Student: What chemical problem does this site on a LysR family transcriptional regulator pose for a binder?

Tutor: It mixes aromatic and aliphatic side chains with charged ones. A binder has to cover the greasy surface without leaving polar groups buried and unpaired.

Student: The target sequence is MIRTGRIEDSTTLVARPLARYRWMVLASPAWLAAHGRPQGIDDLHQHRAVGYLNHRTGRTIDWLFSLNDGDSAIRMQETLVVDDTDAYIQAGVQGLGLIRVASYLAQPYLQSGALVACLEQAASDLPLSLVYPQNRYLPPAVRAFYDWSRRVLQPPLSEA

The starting 89-residue minibinder is MSPDVRELRRIYRALSDIFSDREIFRLFYSVLKIAANLMGVDPDLARRLERAFEEYESDGGDWDERMRKLISVMEEVERELERRRRRRR

Computed backbone of the complex, before any changes:
Amino acid sequence: MIRTGRIEDSTTLVARPLARYRWMVLASPAWLAAHGRPQGIDDLHQHRAVGYLNHRTGRTIDWLFSLNDGDSAIRMQETLVVDDTDAYIQAGVQGLGLIRVASYLAQPYLQSGALVACLEQAASDLPLSLVYPQNRYLPPAVRAFYDWSRRVLQPPLSEA
Amino acid sequence: MSPDVRELRRIYRALSDIFSDREIFRLFYSVLKIAANLMGVDPDLARRLERAFEEYESDGGDWDERMRKLISVMEEVERELERRRRRRR
């Protein structure tokens, strides 16, 4: 399985790193011109975001930041709520609020200038990992997939 | 070491003893989509990969054709990624 973030280590699971990525806060240039750029995590209480719906809870996802001083969870004021990642990113591109996504989703929009990164100092750096049951041998098929995945993700995702 | 253009098919066959086809192609798709976004491949090719995967996941009638089309696009993406790595300065 390919999994992201902090992996609760059970006594039966092993995680092997494939690459690392960051969770980024983004906004369109027009949004920032109209509403200001947040300067720190505490400023987020005064800003609005596009909400991302968690279908299991029926609530939008709070923004969790992991800092050296501990975790901060921010309940954003929301302009609209979506339940689809493509719609979520496009709402940000259309200037409907701040969004928060993984760096590999953000990269094309950062390159084009459709989105601008905010609060870069608060971005969490998380591994993308292959997770499988613990044993002495990695099954040859899983080894082949792991090796292929590492080659395909080089070089930008090999940077820690 | 040159990548083998049939490497995906060999890996797929090896994984099919362990995982369903749907799980295998979702794993392949996830890796290739991430790599394509980070390396900045041709947007048309990236859209073709996404469309081929969506068609594969639909309950269309010709499973073998959808699978072959998906594998073909995945191999095309892999070749483009290899070309871009060779041109980096």

Tutor: All structures and outcomes here are computed predictions, not assay results. Mutations are always in the binder, and each design is compared with the best so far, the reference.

Student: Does binding get worse or better with Glu7→Leu/Glu54→Arg?

Tutor: Better, most likely. Position 54, previously without a steady partner, gains a salt bridge to the target's Asp84. Position 7 loses its bridge to target Arg151, but binder Asp4 takes that over. The added charge pair may explain the gain, and both mutations carry forward.

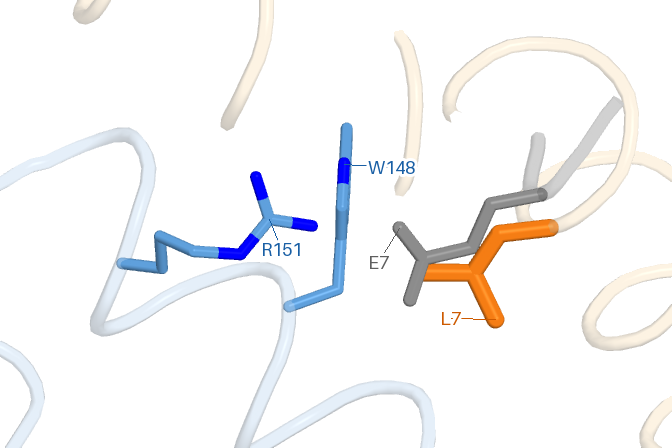
Glu7→Leu near target Trp148 and Arg151, with the old side chain gray, the new one orange and target residues blue. Throughout, dashed lines are the polar contacts of just the one model drawn; the text goes by what most predictions agree on, which may be fewer bonds.

Student: Is Lys33→Ile/Glu78→Asp likely to strengthen binding?

Tutor: No, it probably weakens it greatly, and no reliable pose emerges. Lys33 has no steady contact and Glu78 only brushes target Trp148 and Val152, so the contacts don't explain this.

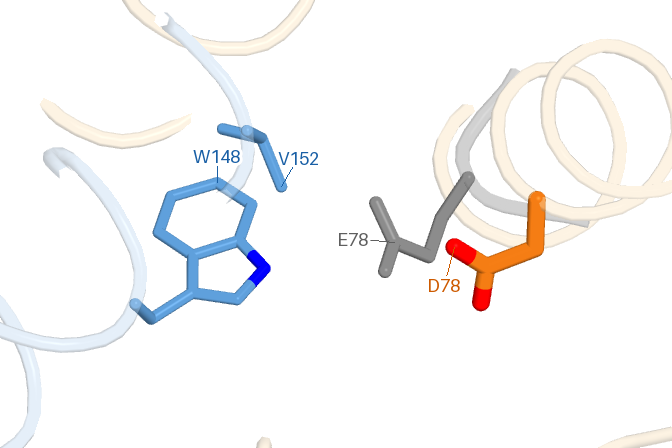
Glu78→Asp, overlaid on the reference pose, near target Trp148 and Val152.

Student: Relative to the reference, is Ala35→Tyr/Arg88→His tighter or looser?

Tutor: Looser, by prediction, with an uncertain placement. In the reference, Ala35 rests against target Val152, and Arg88 against target Pro156. A tyrosine ring may not fit where a methyl group sits.

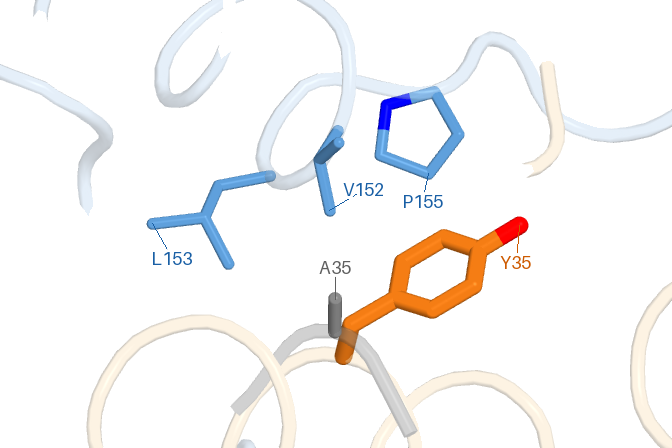
Ala35→Tyr beside target Val152, Leu153 and Pro155.

Student: Does binding get worse or better with Asp4→Leu/Leu27→Arg?

Tutor: Far worse, most likely, with no dependable pose. Leucine cannot keep Asp4's salt bridge to target Arg151, and arginine puts a charge where Leu27 meets target Phe145. Either could be costly.

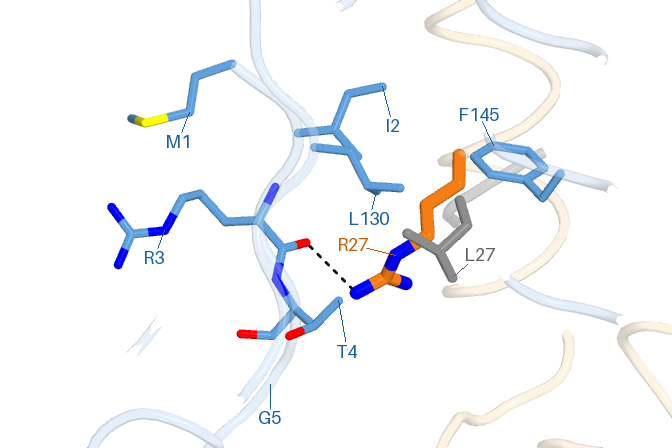
Leu27→Arg among target Met1, Ile2, Leu130 and Phe145.

Student: Is Leu7→Glu/Ser30→Asp/Asn37→Leu/Leu38→Met likely to strengthen binding?

Tutor: No, it is probably neutral, and the reference stays. Glu7 regains target Arg151, but binder Arg54 loses its salt bridge. Positions 37 and 38 keep the target's Tyr104 while releasing its Leu105, Tyr21 and Leu153. Gains and losses may cancel.

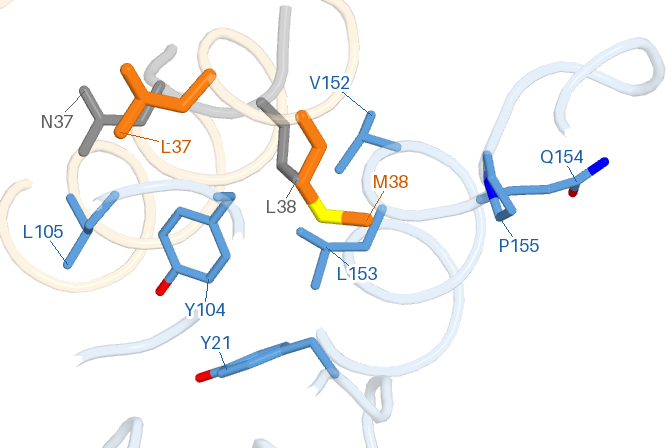
Leu38→Met and Asn37→Leu near target Tyr21, Tyr104, Leu105 and Leu153.

Student: Is Ala35→Ile/Glu50→Ala a tighter or a looser binder?

Tutor: Much looser, the prediction says, with no settled pose. Removing Glu50 should ease repulsion from target Asp84 and Asp86, so suspicion falls again on bulk at position 35, against target Val152.

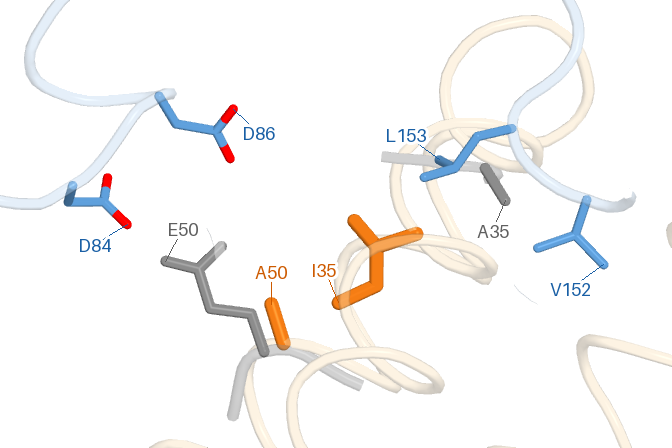
Ala35→Ile/Glu50→Ala, overlaid on the reference pose, near target Asp84, Asp86 and Val152.

Student: Does Ala14→Ile/Ile18→Leu/Phe19→Glu/Arg85→Lys make binding worse or better?

Tutor: Far worse, most likely. In the reference, Ala14 sits against target Ala141, while the other three make glancing contacts. Crowding at 14 or a charge near target Val142 could hurt, but without a trustworthy pose the cause stays open.

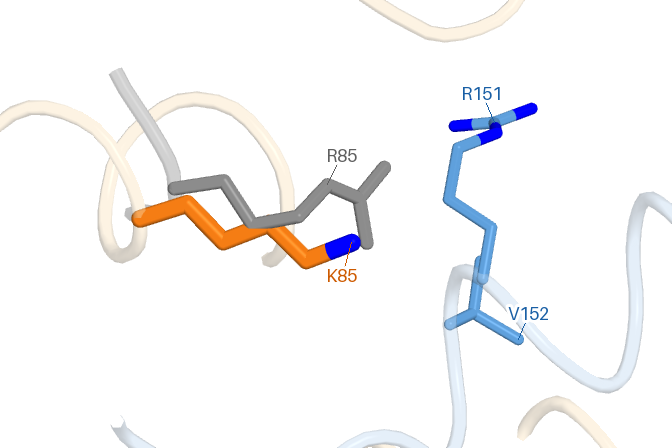
Arg85→Lys, overlaid on the reference pose, near target Arg151 and Val152.

Student: Is Ile18→Phe/Val31→Gln likely to strengthen binding?

Tutor: No, it probably weakens it sharply, leaving no clear pose. Ile18 only grazes the target, but Val31 nestles among target Phe145, Trp148, Ser149 and Leu153. A longer, polar glutamine plausibly suits that largely greasy hollow poorly.

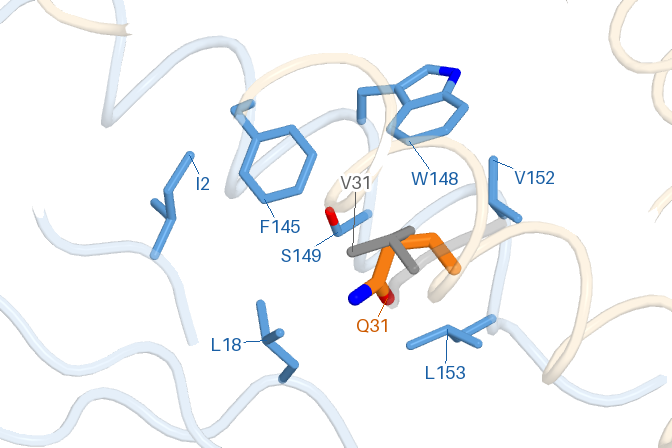
Val31→Gln among target Phe145, Trp148, Ser149 and Leu153.

Student: Relative to the reference, is Phe28→Trp/Asn37→His tighter or looser?

Tutor: Tighter, as modelled, and both mutations are kept. The partners are unchanged: target Phe145 and Trp148 for position 28, target Tyr104 and Leu105 for 37. The larger side chains may cover them more fully, though contacts also shift around the binder's first helix.

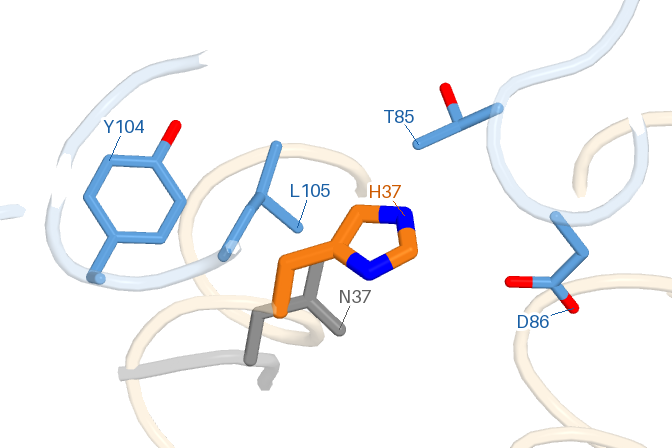
Asn37→His beside target Tyr104 and Leu105.

Student: Does binding get worse or better with Leu7→Glu/Arg85→Lys?

Tutor: Worse, most likely. Glu7 bridges to target Arg151, but binder Asp4 loses that same bridge. Lys85 bonds to the backbone of target Arg151, giving up arginine's backbone hydrogen bond and packing at target Val152, possibly a better anchor.

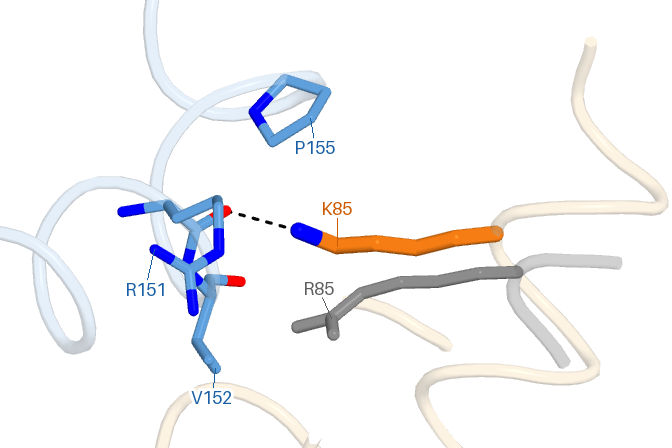
Arg85→Lys near target Arg151, Val152 and Pro155.

Student: Is Leu15→Phe/Phe19→Leu/His37→Asn/Arg85→Val likely to strengthen binding?

Tutor: No, it probably weakens it severely, and the pose is unresolved. All four alter residues touching the target: Leu15 at its Ala141 and Val142, Phe19 at its Tyr132, His37 at its Tyr104 and Leu105, and Arg85 at its Val152. The blame cannot be divided.

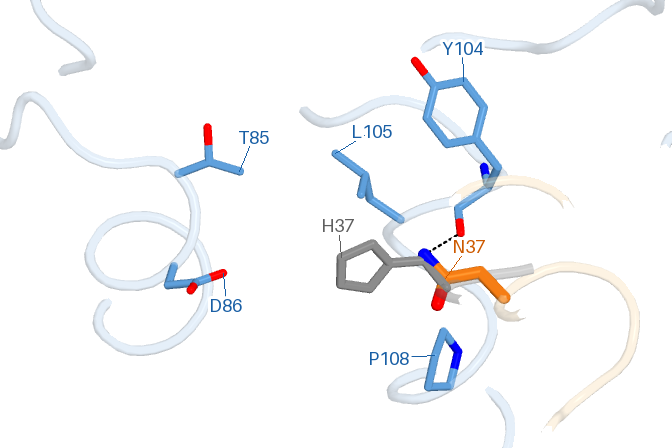
His37→Asn near target Tyr104, Leu105 and Pro108.

Student: Is Arg26→His/Ser30→Thr tighter or looser than the reference?

Tutor: Tighter, by prediction, so both carry forward. Thr30 settles against target Ile2, which serine only skims, perhaps thanks to its extra methyl group. His26 lightly touches the same residue, whereas arginine has no steady partner.

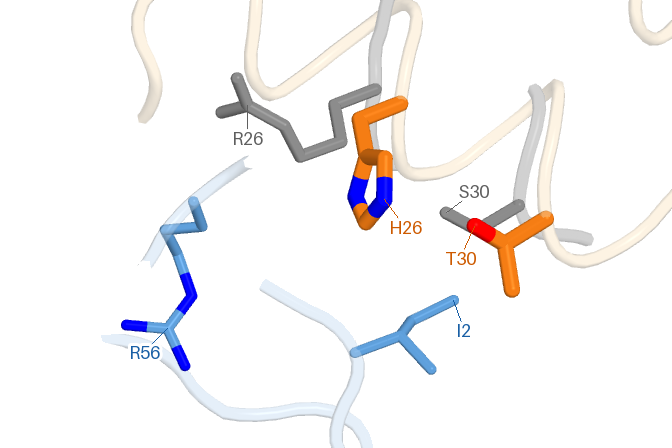
Ser30→Thr and Arg26→His near target Ile2 and Arg56.

Student: Does Leu7→Trp/Ala14→Gly make binding worse or better?

Tutor: Most likely neither, so the reference stands. Trp7 keeps target Trp148 but loses target Ala144, and position 14 still just brushes target Ala141. The big ring seems to add little.

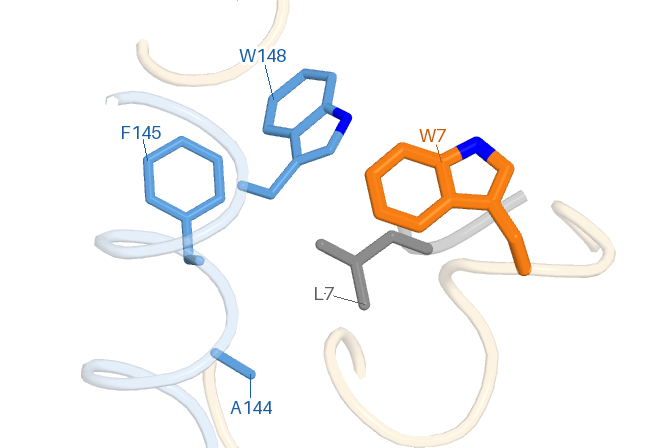
Leu7→Trp beside target Ala144, Phe145 and Trp148.

Student: Is Glu23→Lys/His26→Arg/Arg54→Trp/Arg85→Lys likely to strengthen binding?

Tutor: No, it probably weakens it greatly, and the binder shifts. Positions 23 and 26 lose light contacts. Trp54 keeps target His55 but loses the hydrogen bond to the backbone of target Asp83. Lys85 also loses its backbone bond and sits near target Arg151, which may repel it.

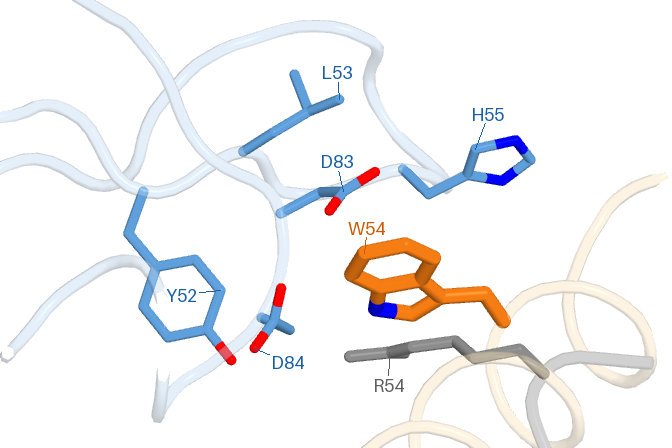
Arg54→Trp near target Tyr52, His55, Asp83 and Asp84.

Student: Is Leu15→Ile/Leu27→Phe/Val31→Ile/Leu38→Met tighter or looser?

Tutor: Far looser, as computed, with no convincing pose. All four reference residues lie against hydrophobic surface, with Leu27 and Val31 sharing target Phe145. The replacements are greasy too, which suggests that shape matters here.

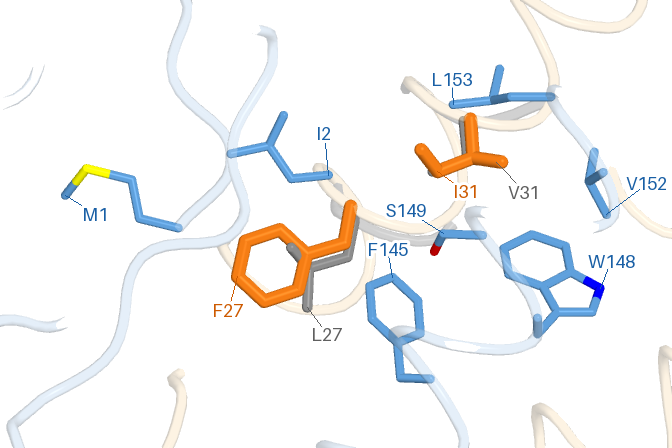
Val31→Ile and Leu27→Phe near target Ile2, Phe145 and Trp148.

Student: Does binding get worse or better with Leu7→Glu/Ile11→Val/Phe19→Tyr/Leu27→Met?

Tutor: Better, most likely, and all four are kept. Tyr19 holds on to target Tyr132 and adds hydrogen bonds to the backbone of target Met1 and Val131. Met27 preserves leucine's contacts, while positions 7 and 11 lose theirs. The new hydroxyl is a plausible cause, though no design isolates it.

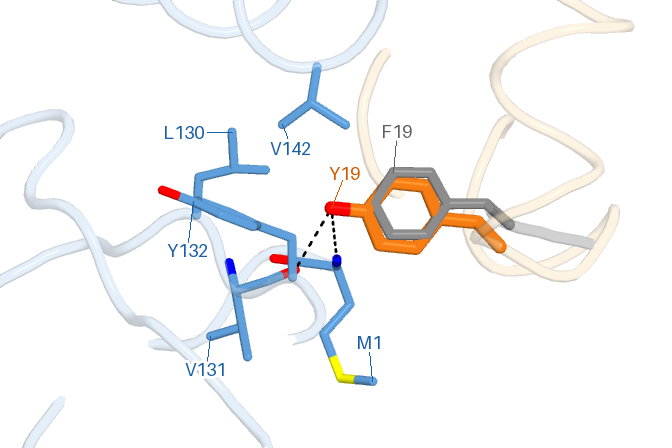
Phe19→Tyr among target Met1, Val131 and Tyr132.

Student: Is Ile34→Trp/Arg85→Lys likely to strengthen binding?

Tutor: No, it probably weakens it. Trp34 gains target Ala102 but loses target Leu153, and binder His37 and Leu38 each lose a contact, as if pushed aside. Lys85 again moves the backbone bond from target Val152 to Arg151.

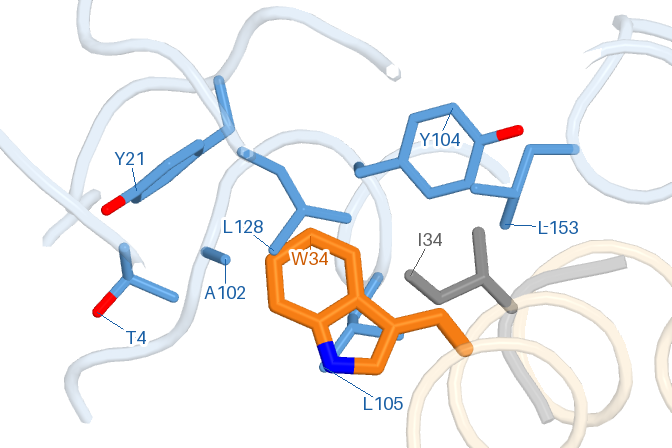
Ile34→Trp among target Tyr21, Ala102, Tyr104 and Leu128.

Student: Which design is best overall?

Tutor: The one combining Ile11→Val/Phe19→Tyr/Arg26→His/Leu27→Met/Phe28→Trp/Ser30→Thr/Asn37→His/Glu54→Arg, with position 7 back to glutamate. It is predicted to bind far better than the start, with a confidently modelled interface.

Its sequence is MSPDVRELRRVYRALSDIYSDREIFHMWYTVLKIAAHLMGVDPDLARRLERAFREYESDGGDWDERMRKLISVMEEVERELERRRRRRR

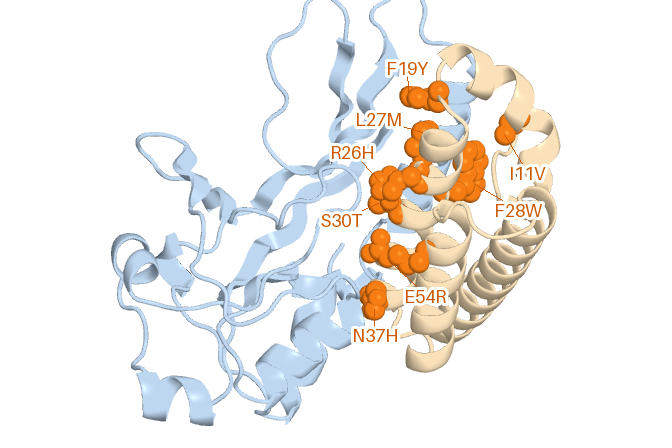
The final complex, with the target pale blue, the binder pale orange and side chains that differ from the start as orange spheres.

Student: So what does this target want from a binder?

Tutor: The predictions favor a closely fitted, mostly hydrophobic second helix. Binder Met27, Trp28 and Val31 cover the patch around target Phe145 and Trp148. Binder Ile34, His37 and Leu38 gather around target Tyr104, and Thr30 meets target Ile2.

Around that core, they favor hydrogen bond donors: tyrosine at 19 for the target backbone at Met1 and Val131, arginine at 85 for its backbone at Val152, and arginine at 54 near its Tyr52 and acidic loop. Position 7 accepts varied side chains.

They disfavor bulk at 34 and 35, a charge at 27, a larger or polar residue at 31, and replacing Arg85. Because the mutations come in groups, each of these preferences remains an inference.